Target, the DUF3805 domain-containing protein from Vibrio: MSQYVHDGWSISLKNEWHSDNDENLVSFYDPQGHGVLQVSSYTKNTLVTESDLKELAREHIEAGARFKSYEQSGSQVITLAFGFDGIFWQYWYISIGSSALVVTYNCAEEDRNIEIESVKSMVSTIKAT

Starting minibinder: MKKKLTLEELIELAERLFKAFFSSSSLSEDPEYREFFYQIFIRALRFFLRRYVKKNGSFSFKV

Structure prediction before any mutation:
Amino acid sequence: MSQYVHDGWSISLKNEWHSDNDENLVSFYDPQGHGVLQVSSYTKNTLVTESDLKELAREHIEAGARFKSYEQSGSQVITLAFGFDGIFWQYWYISIGSSALVVTYNCAEEDRNIEIESVKSMVSTIKAT
Amino acid sequence: MKKKLTLEELIELAERLFKAFFSSSSLSEDPEYREFFYQIFIRALRFFLRRYVKKNGSFSFKV
């Protein structure tokens, strides 16, 4: 595992995964893999609450996507998954101070079970720096 | 039912799909929020599609 540090947060990556930073969007991927894990942030002028995260996820929840809510490393997390025209998506909304991280993984639907556990493992390490 | 699309046609389709999927809430009417999520979605999809097409030759959205 190697650590990637960005402005206000860090993630531990499996050795096969590379990073590509493009302004406010950081992409992580295995060159021999299937999908892409991306992290971006939305900053408020107040602390981000669980209710704020639910508001960010509201459209997906109203469209019927099941969600899970939990805490990790002092941060609130809301996660949900959906399929969209042959593409699998998994979202995590993570509070870090006054920022909400919007974390996404997507891949071809037929590949949804290939690297998702590795992705979840990496996402579980996201924390404030 | 599958249709081969150019990268630009895929991006245009992705934009239409984003608007349709997110158009049912007040968040879709907030320009700053909509732009933020549009960029996350379209850049993620673009990155995925480029890699997928390079590996497999094409991609078809299911209808």
């Amino acid at each position: 595992m190697s650590q990637y540090v960005h402005d206000g947060w860090s993630i531990s990556l499996k050795n096969e995964w590379h990073s590509d930073n493009d302004e406010n969007l950081v992409s992580f991927y295995d060159p021999q893999g299937h999908g892409v894990l991306q992290v971006s942030s939305y900053t408020k002028n107040t602390l981000v609450t669980e209710s704020d995260l639910k508001e960010l996820a509201r459209e997906h929840i109203e469209a019927g996507a099941r969600f899970k809510s939990y805490e990790q490393s002092g941060s609130q997390v809301i996660t949900l998954a959906f399929g969209f025209d042959g593409i699998f998506w998994q979202y995590w909304y993570i509070s870090i101070g006054s920022s909400a991280l919007v974390v996404t993984y997507n891949c071809a639907e037929e590949d949804r079970n290939i690297e998702i556990e590795s992705v979840k493992s990496m996402v579980s390490t996201i924390k404030a720096t | 039912m599958k249709k081969k699309l150019t990268l630009e046609e895929l991006i245009e389709l992705a934009e239409r799909l984003f608007k349709a999927f997110f158009s049912s809430s007040s968040l879709s009417e907030d320009p700053e929020y909509r732009e933020f999520f549009y960029q996350i979605f379209i850049r993620a999809l673009r990155f995925f599609l480029r890699r997928y097409v390079k590996k497999n030759g094409s991609f078809s959205f299911k209808v």

All structures and binding outcomes here are computed predictions, not measurements.

## Variant 1

The edits are p.Leu27Met and p.Phe59Leu, both in binder loops. Leu27 only grazes the target around Arg58, while Phe59 rests on target Ile87. Is it correct to say that this variant outperforms the starting design? No, predicted binding is on par, so the starting design stays. Neither new residue keeps a steady contact, suggesting that these loop contacts contribute little here.

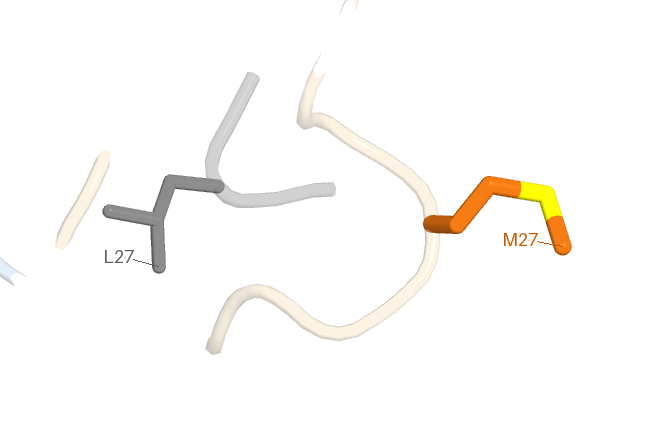
The p.Leu27Met edit, with no target residue near enough to draw; close-ups show old side chains gray, new ones orange and target residues blue. Dashes in these pictures mark polar contacts in a single prediction; the description keeps to bonds found in a majority of the models.

## Variant 2

This variant combines p.Phe21Met, p.Ile40Leu, p.Ala44Glu and p.Phe47His. In the binder's first helix, Phe21 touches target His60, Phe82 and Phe84; in its second, Ile40 meets target Ser40 and Val102, Ala44 meets Gln38 and Trp89, and Phe47 meets Ser27, Tyr29 and Val36. What happens to binding? It is predicted to weaken, and no reliable pose emerges. Burying a charge beside target Trp89 may be costly, though no edit is tested alone.

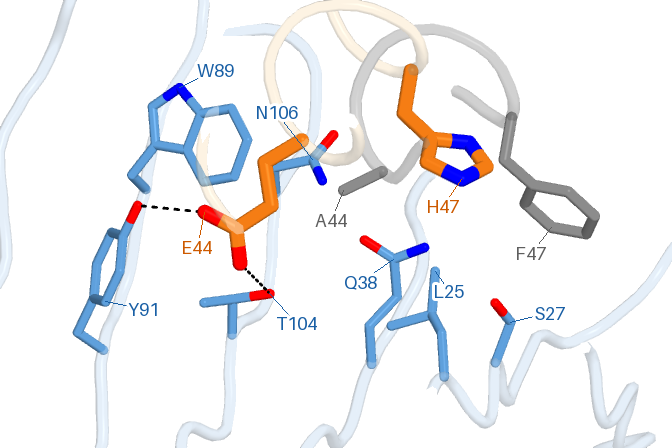
The p.Ala44Glu and p.Phe47His edits, with target Ser27, Gln38 and Trp89.

## Variant 3

Next come p.Phe22His, p.Leu45Glu, p.Phe47Tyr and p.Phe61Ala. Binder Phe22 lies against target Glu59 and His60, Leu45 against Trp89, Phe47 against the Tyr29 patch, and Phe61 against Asp85. Is this variant predicted to bind more strongly? No, it appears to bind more weakly. Its placement is uncertain, plausibly because so much hydrophobic surface is removed or made polar.

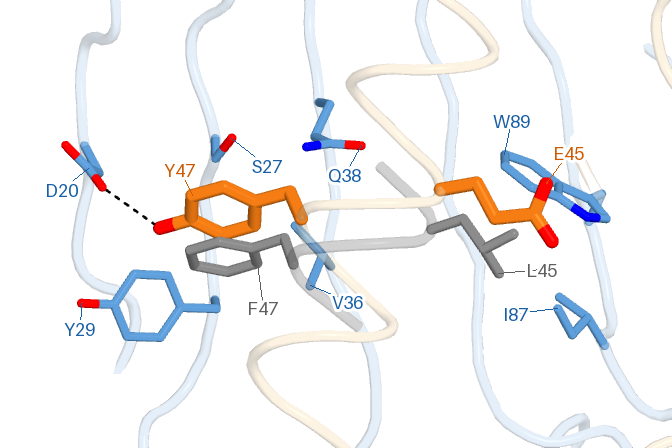
The p.Phe47Tyr and p.Leu45Glu edits, with target Tyr29, Val36 and Trp89.

## Variant 4

The edits p.Arg43Lys and p.Ala44Ile alter neighbors in the second helix. Binder Arg43 forms a salt bridge with target Asp22, and Ala44 hydrogen-bonds through its backbone to target Gln38. Does this variant outperform the best design so far? No, predicted performance is level. Lys43 pairs with target Asp22 and Glu23, and Ile44 touches Leu25, Gln38 and Trp89. Binder Phe41 loses target Phe84, however, so gains and losses may cancel.

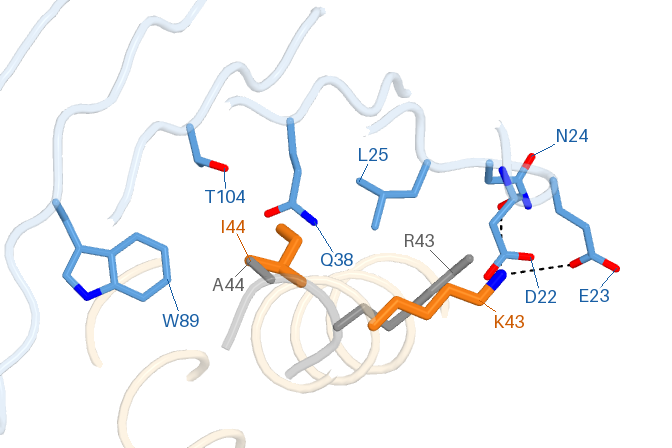
The p.Arg43Lys and p.Ala44Ile edits, with target Asp22, Glu23, Gln38 and Trp89.

## Variant 5

Consider p.Phe21Asp, p.Phe22Ala, p.Phe48Tyr and p.Arg51Ile. Binder Phe21 and Phe22 flank target His60, Phe48 sits on target Ile87 and Asn106 to Ala108, and Arg51 hydrogen-bonds to the backbone of target Asp30 and Gly35. How does binding respond? Predicted binding drops, with no dependable pose. Losing two aromatic rings together with arginine's hydrogen bonds could explain it.

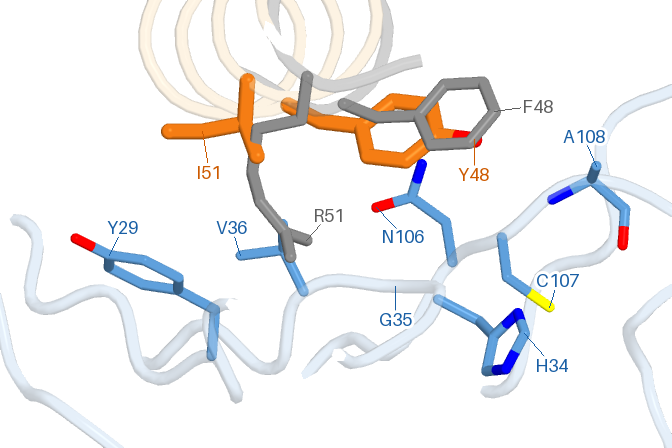
The p.Phe48Tyr and p.Arg51Ile edits, with target Tyr29, Gly35 and Ala108.

## Variant 6

Here p.Leu17Arg, in the first helix, accompanies p.Tyr33Leu, in the second. Binder Leu17 touches target Phe84, and Tyr33 touches target Leu56. Is stronger binding predicted? Yes, it appears stronger, and this becomes the best design so far. Arg17 retains target Phe84 and adds a salt bridge to Asp85, while Leu33 reaches Tyr42 as well as Leu56. Either the charge pairing or the added packing could be responsible.

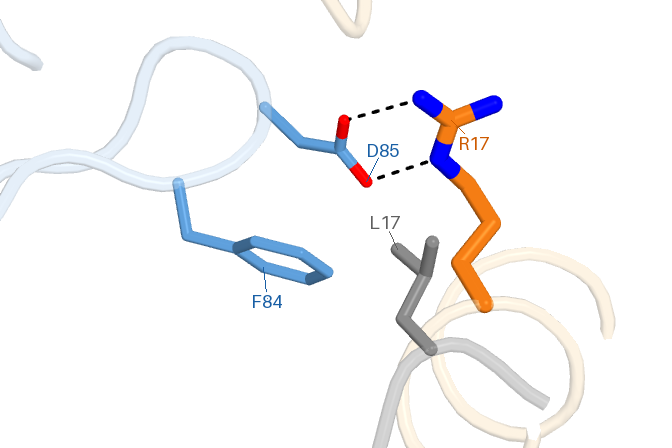
The p.Leu17Arg edit, with target Phe84 and Asp85.

## Variant 7

The edits are p.Ser26Asp, p.Arg43Asn, p.Phe48Gln and p.Lys62Asn. Binder Ser26 hydrogen-bonds to target Arg58, Arg43 pairs with Asp22, Phe48 covers Ile87, Cys107 and Ala108, and Lys62 touches Gly86. Is it fair to say this variant outperforms the best design so far? No, it is predicted to underperform badly, and cannot be placed with confidence. Glutamine is probably a poor substitute for a ring on that nonpolar patch, and asparagine cannot form a salt bridge.

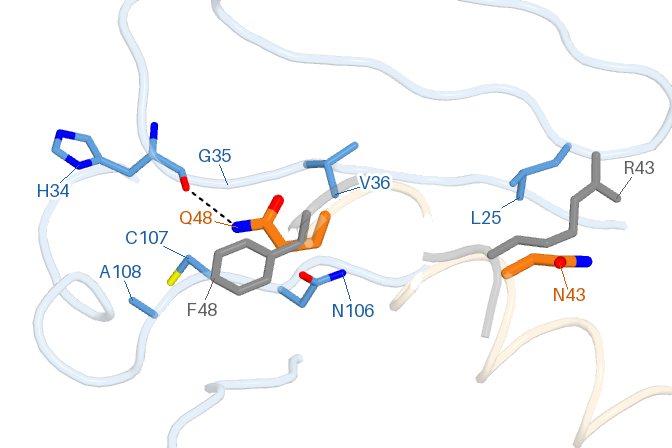
The p.Phe48Gln and p.Arg43Asn edits, with target Leu25, Cys107 and Ala108.

## Variant 8

The second helix receives p.Leu33Ile, p.Phe36Asp, p.Ile40Met and p.Tyr52Glu. Binder Leu33 touches target Tyr42 and Leu56, Phe36 and Ile40 share target Ser40 and Val102, and Tyr52 hydrogen-bonds to target Glu110. What happens to binding? It gets much weaker in the prediction, and the pose is unresolved. Asp36 would put charge on a packing surface, and Glu52 might repel target Glu110.

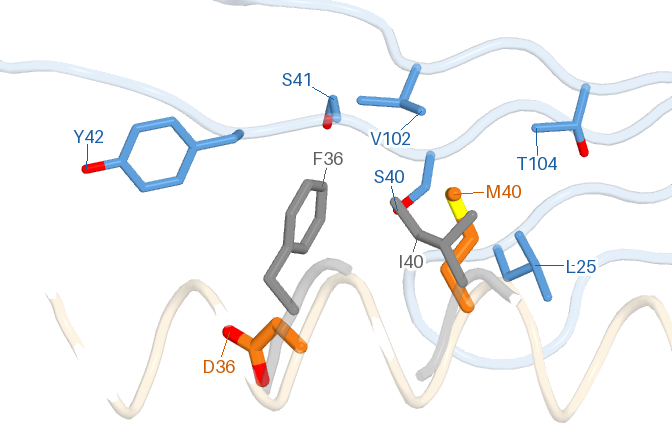
The p.Ile40Met and p.Phe36Asp edits, with target Ser40, Tyr42 and Val102.

## Variant 9

Take p.Lys55Phe with p.Val63Ile. Binder Lys55, late in the second helix, hydrogen-bonds to the backbone of target Gly33, while terminal Val63 has no lasting contact. Is this variant predicted to bind more strongly? No, it appears weaker. Phe55 merely brushes target Pro31, and Ile63 brushes Asp85. A phenyl ring cannot replace lysine's hydrogen bond, which may matter, and bonds to target Arg58 and Gln38 also disappear.

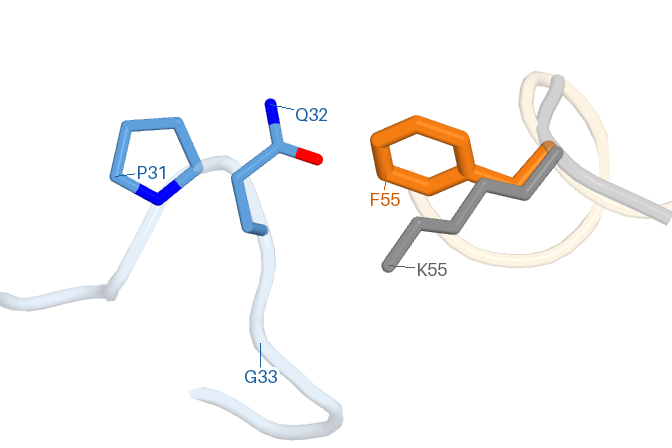
The p.Lys55Phe edit, with target Pro31, Gln32 and Gly33.

## Variant 10

This variant pairs p.Phe36Tyr with p.Phe47Glu. Binder Phe36 lies across target Ser40 to Tyr42 and Val102, and Phe47 covers target Ser27, Tyr29 and Val36. Does it outperform the best design so far? No, it is predicted to underperform. Tyr36 hydrogen-bonds to target Asn24 and the Ser41 backbone but leaves Val102, while Glu47 keeps only Val36. The new polar bonds apparently fail to repay the lost packing.

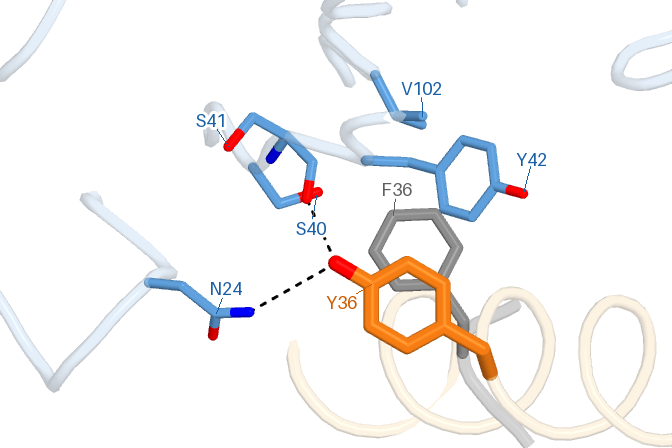
The p.Phe36Tyr edit, with target Asn24, Ser41, Tyr42 and Val102.

## Variant 11

The edits are p.Arg51Leu and p.Phe59Trp. Binder Arg51 leans on target Tyr29 and bonds to the backbone of the following loop, while Phe59 touches target Ile87. What becomes of binding? The prediction is roughly unchanged, and neither edit is kept. Leu51 retains target Tyr29 without the hydrogen bonds, and Trp59 spreads over Gly86, Ile87 and Ala108. The larger ring may compensate, or those bonds may matter little.

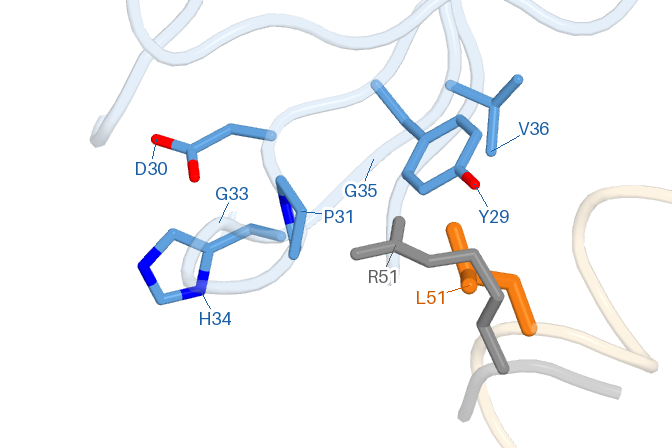
The p.Arg51Leu edit, with target Tyr29, Asp30 and Gly35.

## Variant 12

Now come p.Arg17Tyr, p.Phe21Tyr, p.Ala44Gly and p.Val63Leu. Binder Arg17 pairs with target Asp85, Phe21 touches Phe84, Ala44 contacts Gln38 and Trp89, and Val63 has no steady partner. Is tighter binding predicted? Yes, it appears much tighter, making this the best design so far.

Tyr21 hydrogen-bonds to target Glu59, and the Gly44 backbone bonds to both Gln38 and Asn106. Tyr17 has no stable contact and Leu63 only skims target Asp85, so the earlier salt bridge is dispensable. Glycine may let the helix settle closer, consistent with binder Ile40 now reaching target Tyr91, but the edits share the credit.

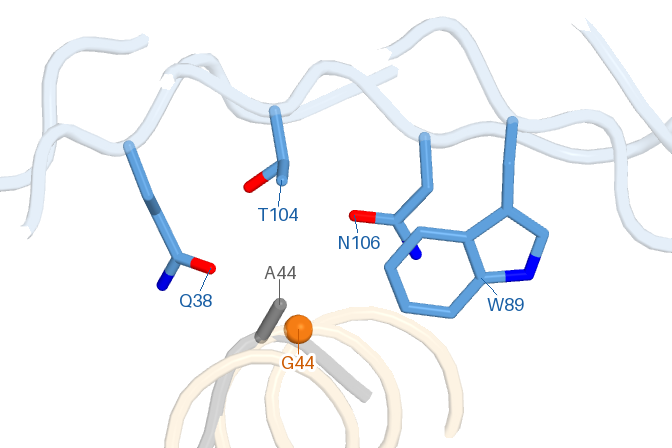
The p.Ala44Gly edit, with target Gln38, Trp89 and Asn106.

## Variant 13

This variant carries p.Gly44Met and p.Phe47Tyr. Binder Gly44 bonds to target Gln38 and Asn106, and Phe47 rests on target Tyr29 and Val36. Is it correct that this outperforms the best design so far? No, predicted binding is far poorer. The pose shifts: Met44 presses on target Leu25, Gln38, Val102 and Thr104 without the backbone bonds, and Tyr47 bonds to Asp20. Bulk at 44 may disturb this close fit, although isoleucine was tolerated in an earlier design.

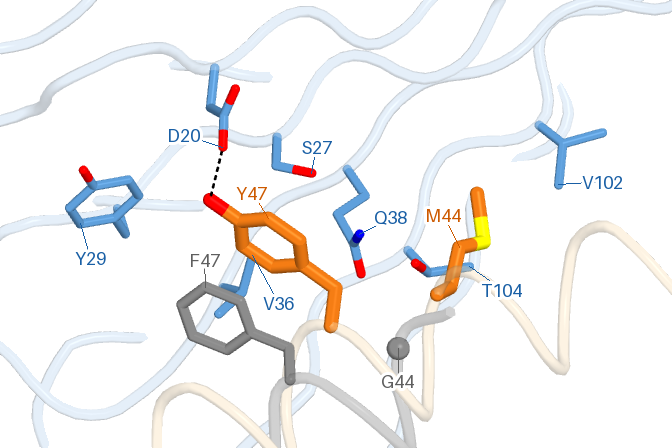
The p.Gly44Met and p.Phe47Tyr edits, with target Asp20, Gln38 and Thr104.

## Variant 14

The edits are p.Phe18Leu, p.Leu27Phe, p.Leu45Val and p.Phe47Met. Binder Phe18 touches target Phe84, Leu27 contacts Arg58 and Glu59, Leu45 skims Trp89, and Phe47 covers Tyr29 and Val36. What happens to binding? It is predicted to weaken sharply. The replacements keep similar partners, so their contacts explain little. Elsewhere, binder Ile40 loses target Tyr91, perhaps reflecting a looser fit.

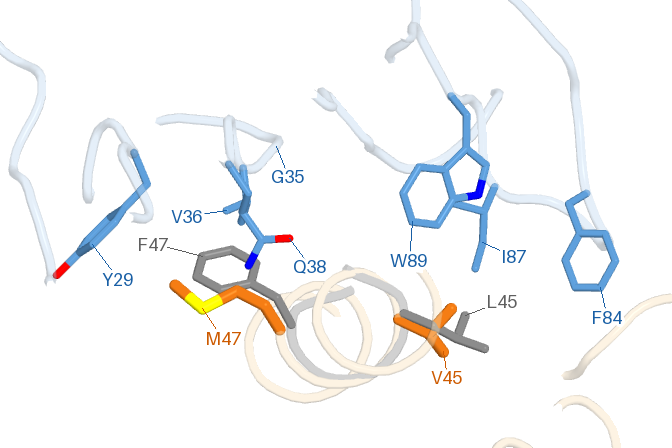
The p.Phe47Met and p.Leu45Val edits, with target Tyr29, Val36 and Trp89.

## Variant 15

Consider p.Ile11Val, p.Tyr21Ala, p.Leu27Val and p.Ile40Val. Binder Ile11 makes no steady target contact, Tyr21 bonds to target Glu59, Leu27 bonds through its backbone to Arg58, and Ile40 touches Ser40, Tyr91 and Val102. Is this variant predicted to bind more strongly? No, it appears far weaker. Val11 and Ala21 have no stable partners, Val27 only grazes the target, and Val40 keeps just Val102. The shorter side chains probably leave gaps.

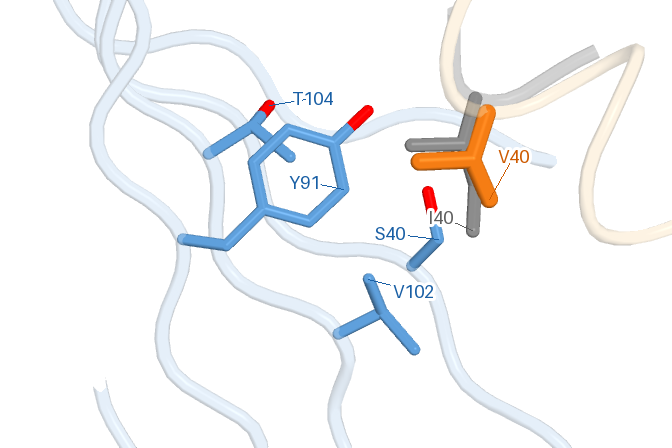
The p.Ile40Val edit, with target Ser40, Tyr91 and Val102.

## Variant 16

Here p.Leu27Met joins p.Phe36Tyr. Binder Leu27 sits against target Arg58 and Glu59, and Phe36 against target Ser40 to Tyr42 and Val102. Does this variant outperform the best design so far? No, it falls far short in the prediction. Met27 keeps its partners, while Tyr36 trades packing for hydrogen bonds to target Ser40 and Ser41. Since p.Leu27Met appeared harmless in variant 1, the added hydroxyl is the likelier cause.

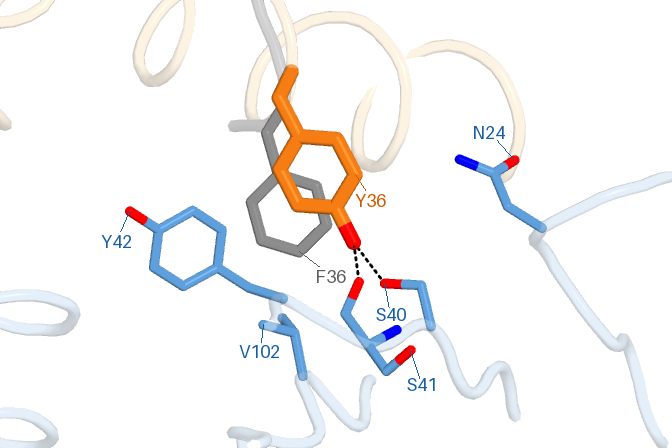
The p.Phe36Tyr edit, with target Ser40, Ser41, Tyr42 and Val102.

## Variant 17

The edits are p.Leu27Lys, p.Phe41Tyr, p.Phe47Val and p.Phe48Tyr. Binder Leu27 adjoins target Arg58, Phe41 nestles against Phe82, Phe84 and Trp89, Phe47 against Tyr29 and Val36, and Phe48 against Ile87, Cys107 and Ala108. How does binding change? Predicted binding falls steeply, leaving no trustworthy pose. Hydroxyls may be hard to bury in these nonpolar sites, and valine covers less than phenylalanine.

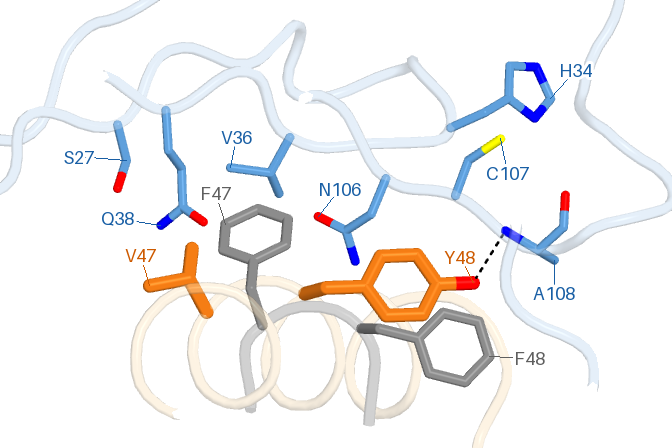
The p.Phe48Tyr and p.Phe47Val edits, with target Val36, Cys107 and Ala108.

## Variant 18

This variant combines p.Phe37Met and p.Phe41Ile in the second helix. Binder Phe37 touches target Leu56, and Phe41 meets the aromatic cluster around target Trp89. Is stronger binding predicted? No, it appears weaker. Met37 hardly reaches target Leu56, and Ile41 only skims Trp89 and Tyr91. Broad rings seem to fill this space better than aliphatic chains.

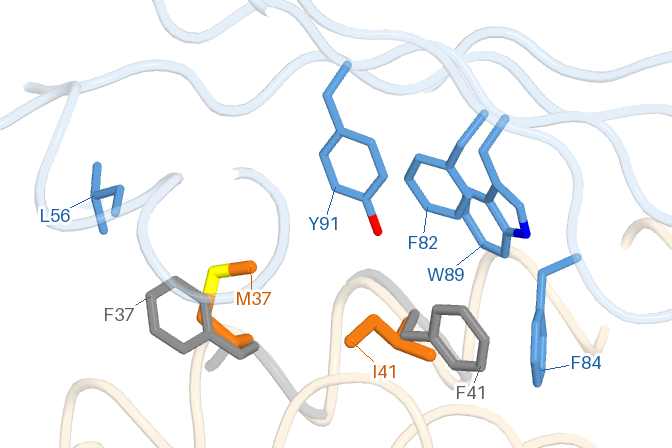
The p.Phe41Ile and p.Phe37Met edits, with target Leu56, Phe82, Phe84 and Trp89.

## Variant 19

The edits p.Ser25Thr and p.Leu27Val lie in the loop between the binder's helices. Ser25 grazes target Glu59, while Leu27 touches it and bonds through its backbone to target Arg58. Is it correct to say this variant outperforms the best design so far? Yes, it is predicted to bind better, and both edits are kept. Val27 preserves those contacts and Thr25 has no steady one, so contacts do not explain the gain. Beta-branched residues might stiffen the loop.

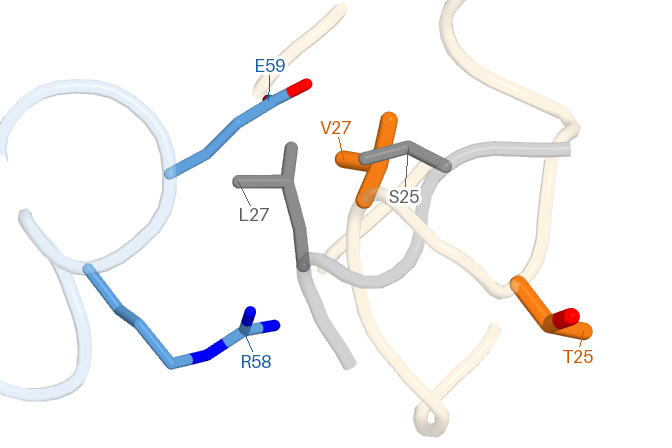
The p.Leu27Val and p.Ser25Thr edits, with target Arg58 and Glu59.

## What the predictions favor

Variant 19 is the overall best, with a confidently modelled interface and far better predicted binding than the start. It carries p.Leu17Tyr, p.Phe21Tyr, p.Ser25Thr, p.Leu27Val, p.Tyr33Leu, p.Ala44Gly and p.Val63Leu.

Final sequence: MKKKLTLEELIELAERYFKAYFSSTSVSEDPELREFFYQIFIRGLRFFLRRYVKKNGSFSFKL

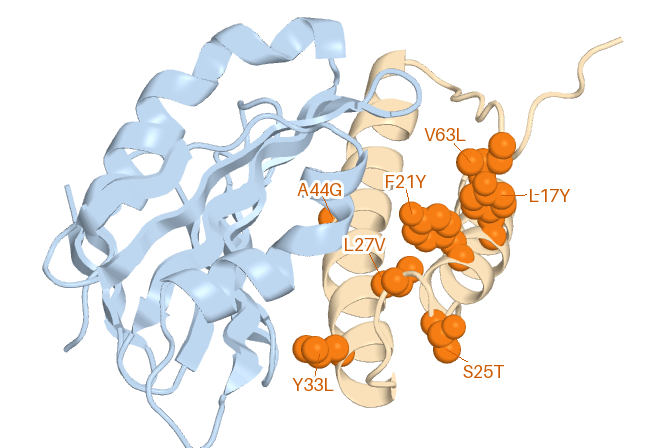
The final complex, with the target pale blue, the binder pale orange and side chains that differ from the start as orange spheres.

The predictions favor a hydrophobic second helix laid across the target's strands. Phenylalanine suits binder position 36 against target Tyr42 and Val102, 37 against Leu56, 41 against Phe82, Phe84 and Trp89, 47 against Tyr29 and Val36, and 48 against Ile87, Cys107 and Ala108. Between them, binder Ile40 reaches target Tyr91, and Gly44 offers its backbone to target Gln38 and Asn106.

Around that core, the favored design has binder Phe18 on target Phe84, Leu33 on Tyr42, Tyr21 hydrogen-bonded to Glu59, and a compact Val27 bonded through its backbone to Arg58. Binder positions 43, 51 and 59 seem more tolerant.

Because edits come in groups, these preferences remain inferences. The predictions argue against adding charges or hydroxyls to the core, shrinking its rings or Ile40, and crowding position 44 once the helix sits close. A new hydrogen bond appears worthwhile only when the hydrophobic core stays packed.